# Substitutions in a nanobody directed at a RelE/ParE family toxin

The target was a type II toxin-antitoxin system RelE/ParE family toxin from a Poribacteria bacterium: MNGDPMLDAVFFRTPSGNEPVRAWLSDLGQEDANIIDTDIRIVAEHWPQVLRTSLVKKMLSEKQLWEIRSRISEGRRIARVLFTLEGRRMILLHGFIKKSRRTPRKDLRLARKRRDLIKNGSLS

The starting binder was a 116-residue nanobody: EVQLQASGGGLVQAGGSLRLSCAASRSISSLFSVGWYRQAPGKQRELVASIFTSGFILYPDSVKGRFAISRDNAENTVYLQMNSLKPEDTAVYYCNTKTESGEEFWGQGTQVTVSS

The predicted pose of the binder on its target:
């Protein structure tokens, strides 16, 4: 009964071949990592309907940048995963854990840099 | 393999309430999602509510605020509390699970009929 997901989630890969979000997830406790992975799959399967929920926030000052907000550690912390879209690809750019306030400027800058690498690469 | 047993349907007047139950043959805390779909005659099956292993709950706009899904992990049971029922909620309601590997399982339907 399942059709194809609306998006295909993939990890951003640096020019040197590293996948920062994959590494970040592997450093988390298994329970927290599983929650984040589940939420990534929900976004991929229910795009764009999830934009009407608190699970995903569009970064309004940014082109094609969204944030998944996962409640982890029994609700005490919020994990954030920044992603961009290229066609049907949901490219996971950067993950971090912060208090539930606004996304810090350094995390936005890093995600923006990685998004821009993808856009330049896909043009070449 | 997951076996699902849905119950709790019936006939109710508009404005009334019903509570559906779905008993699973294995732990629901290990499933990727558990939820409810419905199908009225001549219409496509549509999502009513889902709980995911992350704790996230998804409702379509048509039922948001009127229906509440919950689970009891100790009893391997998922509930759908349906309040403020309308004739357009008349349908066969199916419970559904998806495993971590992506396999889907469906229960037998339970009829809900809302009279005006």
């Amino acid at each position: 009964m399942n059709g194809d997901p609306m998006l295909d989630a993939v990890f951003f890969r640096t020019p040197s071949g590293n996948e920062p979000v994959r590494a970040w997830l592997s450093d988390l406790g298994q329970e927290d990592a599983n929650i984040i992975d589940t939420d990534i799959r929900i976004v991929a399967e229910h795009w764009p309907q999830v934009l009407r929920t608190s699970l995903v926030k569009k970064m309004l000052s940014e082109k094609q940048l969204w944030e998944i907000r996962s409640r982890i550690s029994e609700g005490r912390r919020i994990a954030r995963v920044l992603f961009t879209l290229e066609g049907r690809r949901m490219i996971l750019l950067h993950g971090f854990i912060k208090k539930s306030r606004r996304t810090p400027r350094k995390d936005l800058r890093l995600a923006r840099k990685r998004r821009d690498l993808i856009k330049n690469g896909s043009l070449s | 393999e997951v076996q699902l047993q849905a119950s709790g349907g019936g006939l109710v007047q508009a404005g009334g309430s019903l509570r559906l139950s779905c008993a699973a043959s294995r732990s629901i805390s290990s499933l990727f999602s558990v939820g409810w779909y419905r199908q009225a005659p001549g219409k496509q099956r549509e999502l009513v509510a889902s709980i995911f292993t992350s704790g996230f709950i998804l409702y379509p706009d048509s039922v948001k605020g009127r229906f509440a899904i919950s689970r009891d992990n100790a009893e391997n049971t998922v509930y759908l509390q349906m309040n403020s029922l309308k004739p357009e909620d008349t349908a066969v309601y199916y419970c559904n699970t998806k495993t971590e590997s992506g396999e889907e399982f469906w229960g037998q339907g339970t009829q809900v009929t809302v009279s005006s």

Both chains are numbered sequentially, without an antibody numbering scheme. All structures and binding outcomes were computed rather than measured.

The site was largely helical, with target I35, I42 and L55 offering nonpolar surface among the charged D39, R41, E45 and R52. The binder's CDR2 covered the nonpolar residues, CDR1 lay against target T38 and R41, and CDR3 formed salt bridges with R41 and E45. Each design was built from, and compared with, the best sequence so far, termed the parent sequence.

## G102Y

The G102Y variant was expected to bind less tightly than the parent sequence. Glycine at this CDR3 position had no steady target contact, and the tyrosine variant could not be placed reliably, leaving the cause unclear. Glycine was retained.

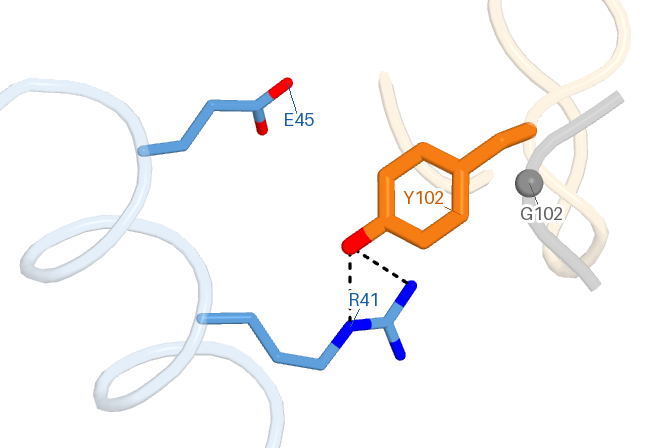
G102Y near target R41 and E45, with the old side chain gray, the new one orange and target residues blue. In every panel, a dashed line is a polar contact in that particular model; the text follows the consensus of the predictions, so the two can differ.

## E104R

Predicted binding strength for E104R was higher than for the parent sequence. The CDR3 glutamate had only grazed target M1, whereas arginine formed a salt bridge with target E45. Reversing the charge probably suited this acidic neighbour, and E104R was carried forward.

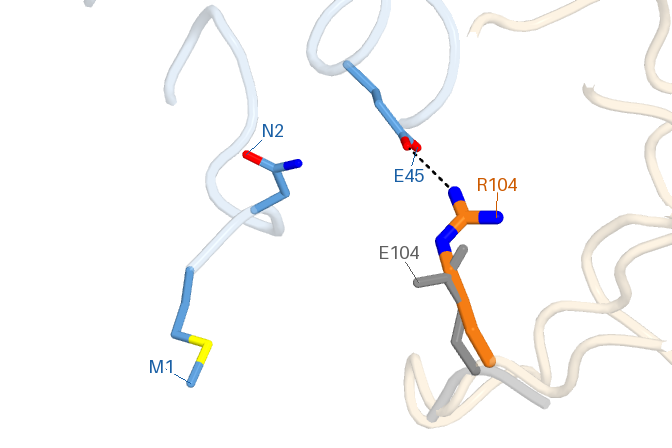
E104R with target M1, N2 and E45.

## F56Y and K98R

Against the parent sequence, F56Y with K98R was predicted to bind far more weakly. F56 in CDR2 had packed against target I42, T53 and L55, while K98 in CDR3 paired with target E45. Although aromatic character and charge were conserved, no dependable binding mode emerged. The design could not separate the two effects, and both substitutions were dropped.

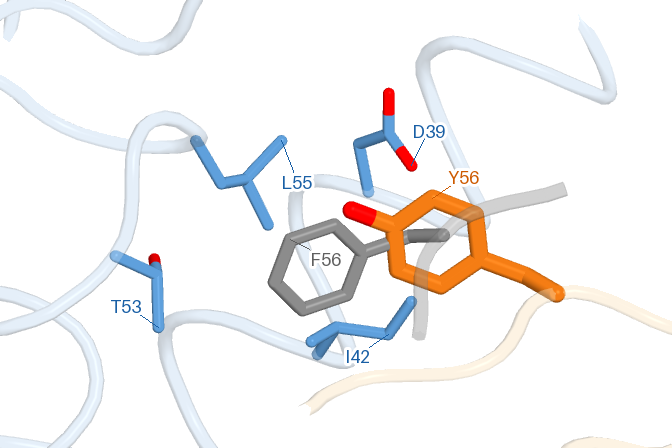
F56Y with target D39, I42, T53 and L55.

## F32Y and T53S

In the mutant carrying F32Y and T53S, modelled binding was greatly enhanced. Y32 in CDR1 kept the ring's packing against target T38 and R41 and added a hydrogen bond to E45, which phenylalanine's side chain cannot make. In CDR2, serine preserved threonine's hydrogen bond to target T38 while shedding a methyl group. The new bond plausibly helped, although neither substitution was tested alone. Both were kept.

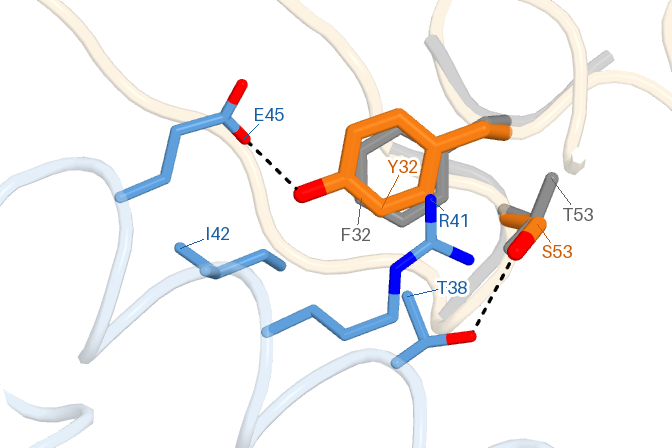
F32Y and T53S with target T38, R41, I42 and E45.

## Y32R

The Y32R variant was expected to bind far less tightly than the parent sequence. Tyrosine had combined packing against target T38 and R41 with a hydrogen bond to E45. Arginine removed the ring and may also have been repelled by R41, although its placement was uncertain. Y32 stayed.

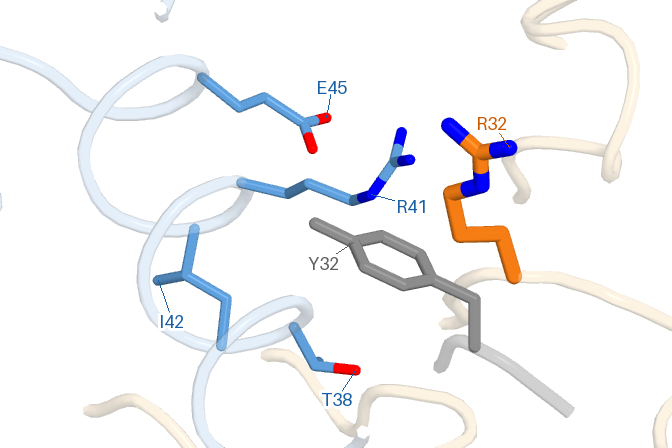
Y32R with target T38, R41, I42 and E45.

## S53D

Computed binding strength for S53D was far lower than for the parent sequence. Binder S53 had hydrogen-bonded to target T38, and the variant had no well-defined complex. Aspartate lacks the hydroxyl shared by serine and threonine, and its charge may have been costly to bury. It was rejected.

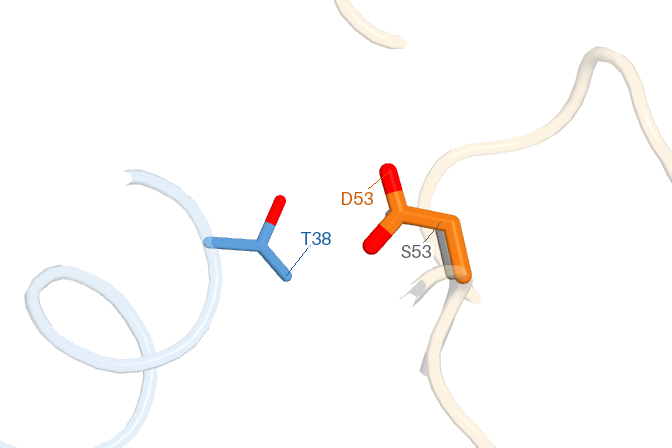
S53D laid onto the earlier design's pose, beside target T38.

## Y32L

Relative to the parent sequence, Y32L gave far weaker predicted binding. Leucine is hydrophobic but offers neither a flat ring for target T38 and R41 nor a hydroxyl for E45, which may explain why no reliable pose was found. Tyrosine was retained.

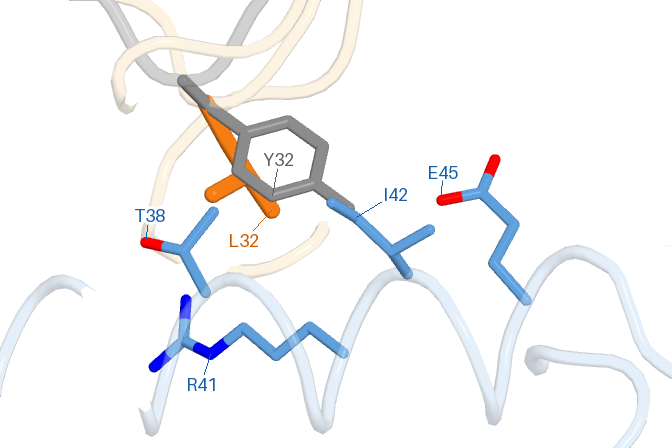
Y32L with target T38, R41, I42 and E45.

## F52N

In mutant F52N, modelled binding was greatly diminished. This CDR2 phenylalanine had rested against target I42 and H46, and a small polar amide probably could not replace that packing. The variant's orientation was unresolved, and it was discarded.

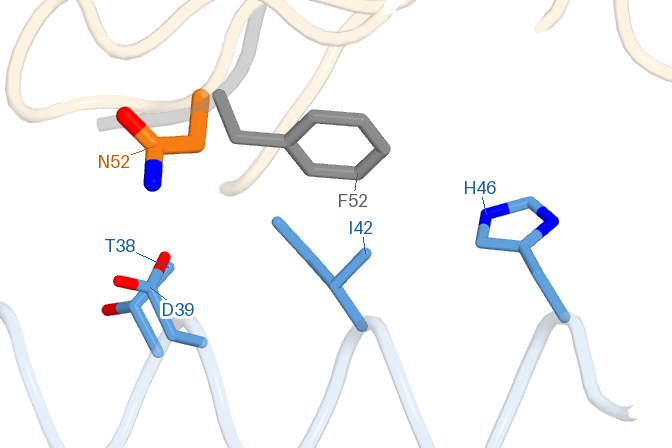
F52N with target T38, D39, I42 and H46.

## T99E

The T99E variant was expected to bind about as well as the parent sequence. Both threonine and glutamate at this CDR3 position merely brushed target R41, so the added charge apparently found no useful partner. The substitution was not adopted.

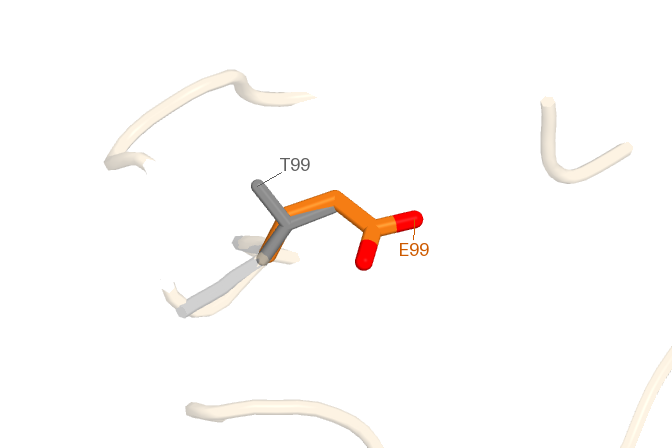
T99E, with no target residue close enough to be drawn.

## S54N and F56M

Predicted binding strength for S54N with F56M was far lower than for the parent sequence. In CDR2, binder S54 had fitted against target I35 and T38 and hydrogen-bonded to D39, while F56 covered target I42, T53 and L55. Asparagine may have crowded the helix, or flexible methionine may have replaced the ring poorly. The uncertain model did not distinguish these possibilities, and neither was kept.

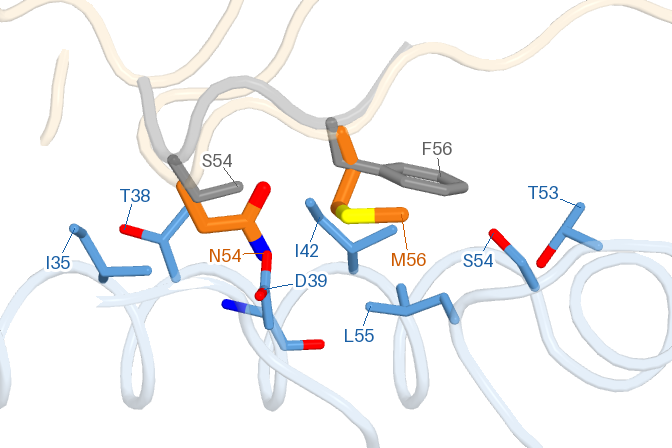
S54N and F56M laid onto the earlier design's pose, near target I35, T38, D39, I42, T53 and L55.

## S54K and L58G

Compared with the parent sequence, S54K with L58G was computed to bind far more weakly. Lysine put a long, charged chain where serine had met target I35, T38 and D39, and glycine removed the CDR2 side chain that lay against target H46. Either could account for the lack of a reliable complex, and both were dropped.

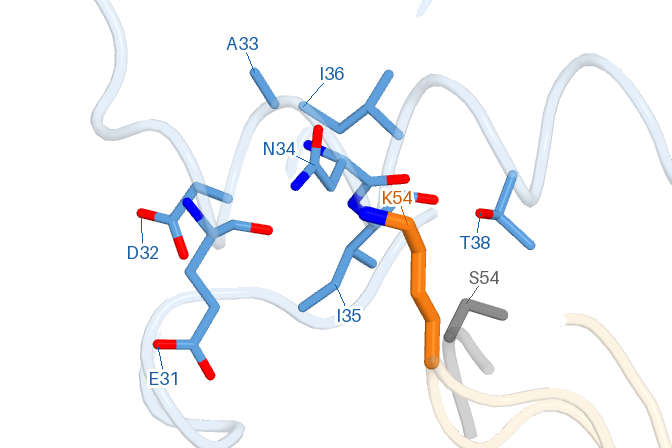
S54K laid onto the earlier design's pose, near target residues including D32, I35 and T38.

## G102N

In mutant G102N, predicted binding was enhanced. Where glycine had made no steady contact, asparagine hydrogen-bonded to target R41. Elsewhere, binder Y32 gained packing against target I42, while binder K98 came close to the like-charged R41, a possible cost. A compact amide seemed to fit where the bulkier tyrosine had not, and G102N was carried forward.

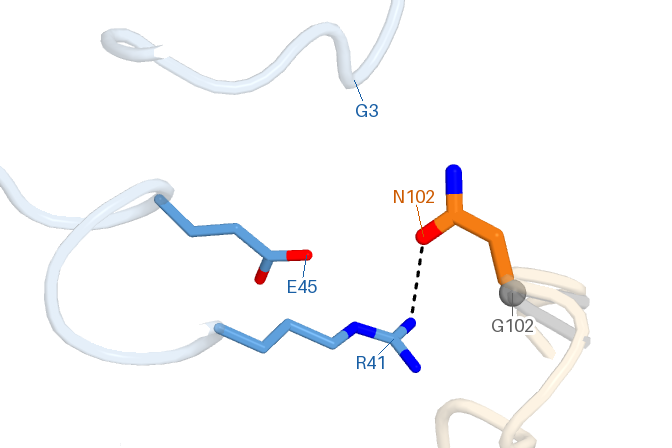
G102N with target G3, R41 and E45.

## Y32S

The Y32S variant was expected to bind far less tightly than the parent sequence. Y32 by then packed against target T38, R41, I42 and E45 and still hydrogen-bonded to E45. Serine kept a hydroxyl but presumably lacked the reach and surface for these contacts. It gave no credible pose and was rejected.

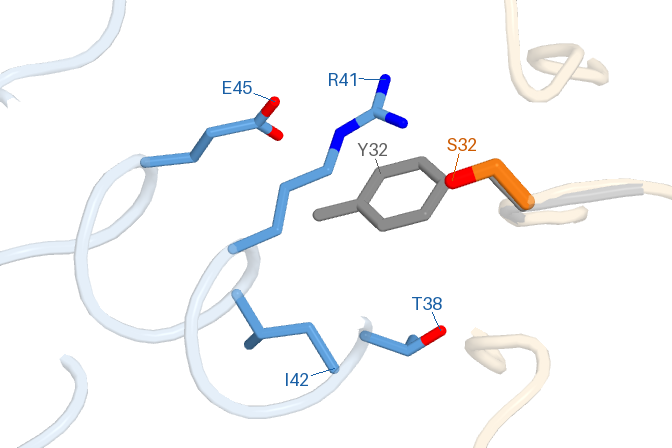
Y32S laid onto the earlier design's pose, with target T38, R41, I42 and E45.

## F56Y

Modelled binding strength for F56Y alone was far lower than for the parent sequence. The added hydroxyl was thus enough to unsettle the predicted complex without K98R. The surface formed by target I42, T53 and L55 may have offered it neither room nor a suitable partner. F56 was retained.

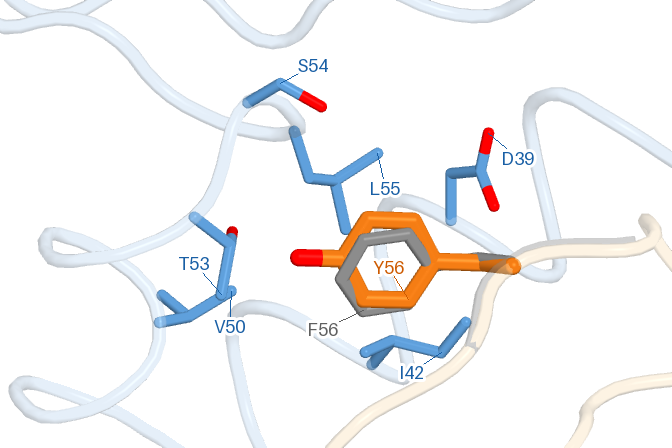
F56Y laid onto the earlier design's pose, near target residues including I42, V50, T53 and L55.

## F52L

Against the parent sequence, F52L was predicted to bind far more weakly. The ring that had met target I42 and H46 was lost, and the binder could not be positioned with confidence. Since asparagine had also fared poorly, ring size or shape probably mattered beyond hydrophobicity. F52 stayed.

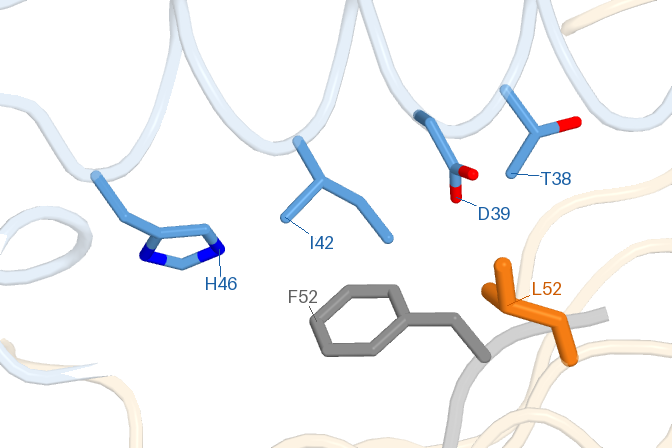
F52L with target T38, D39, I42 and H46.

## I57K and E100F

In the mutant carrying I57K and E100F, computed binding was enhanced. Neither isoleucine nor lysine at CDR2 position 57 touched the target consistently. In CDR3, F100 kept the backbone hydrogen bond to target R41 but gave up glutamate's salt bridge with it. These contacts did not explain the gain, and neither substitution could be credited alone. Both were carried forward.

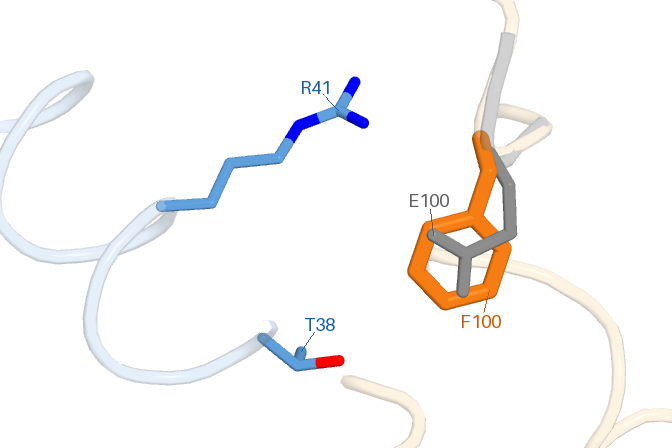
E100F with target T38 and R41.

## S53D and F56H

The variant with S53D and F56H was expected to bind far less tightly than the parent sequence. Aspartate again replaced the serine bonded to target T38, while histidine offered a smaller, more polar ring to target I42, T53 and L55. No trustworthy pose resulted. S53D had already been damaging alone, so histidine's share was unknown. Neither was kept.

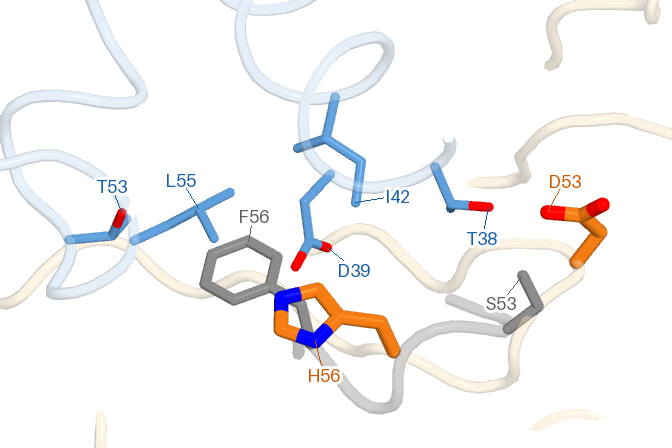
S53D and F56H with target T38, D39, I42, T53 and L55.

## The final design

The best design combined F32Y, T53S, I57K, E100F, G102N and E104R. Its interface was modelled with confidence, and its predicted binding was far stronger than at the start.

Final sequence: EVQLQASGGGLVQAGGSLRLSCAASRSISSLYSVGWYRQAPGKQRELVASIFSSGFKLYPDSVKGRFAISRDNAENTVYLQMNSLKPEDTAVYYCNTKTFSNERFWGQGTQVTVSS

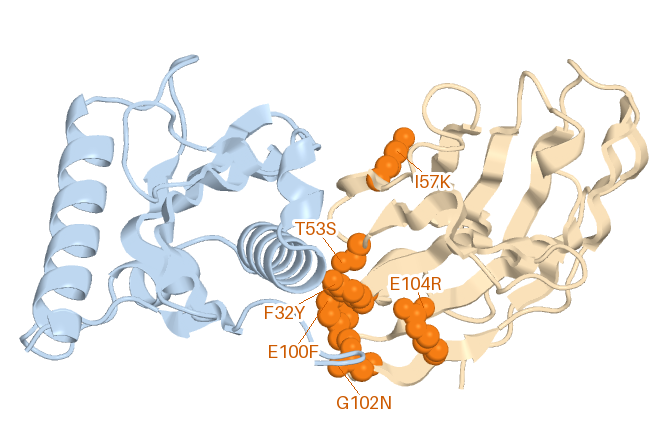
The final complex, with the target pale blue, the binder pale orange and side chains that differ from the start as orange spheres.

## What the predictions favored

The predictions favored aromatic side chains around target I42: tyrosine at binder position 32, where its hydroxyl reached target E45, and phenylalanine at 52 and 56. Small hydroxyl-bearing residues at binder positions 53 and 54 suited target T38 and D39, and a compact amide at 102 suited target R41. Binder L58, D61 and K98 maintained contacts with target H46, R52 and E45, respectively, although none was varied alone. Arginine was preferred to glutamate at 104, though its salt bridge was not among the final contacts, and K57 and F100 were supported only as a pair.

The changes to avoid were removing the ring at binder position 32 or 52, placing aspartate at 53, and introducing tyrosine at 56 or 102. Larger residues at 54 were also suspect, but were tried only alongside other substitutions. Chemical similarity was a poor guide: the tyrosine hydroxyl was favored where it had a carboxylate partner and disfavored on the largely nonpolar patch nearby.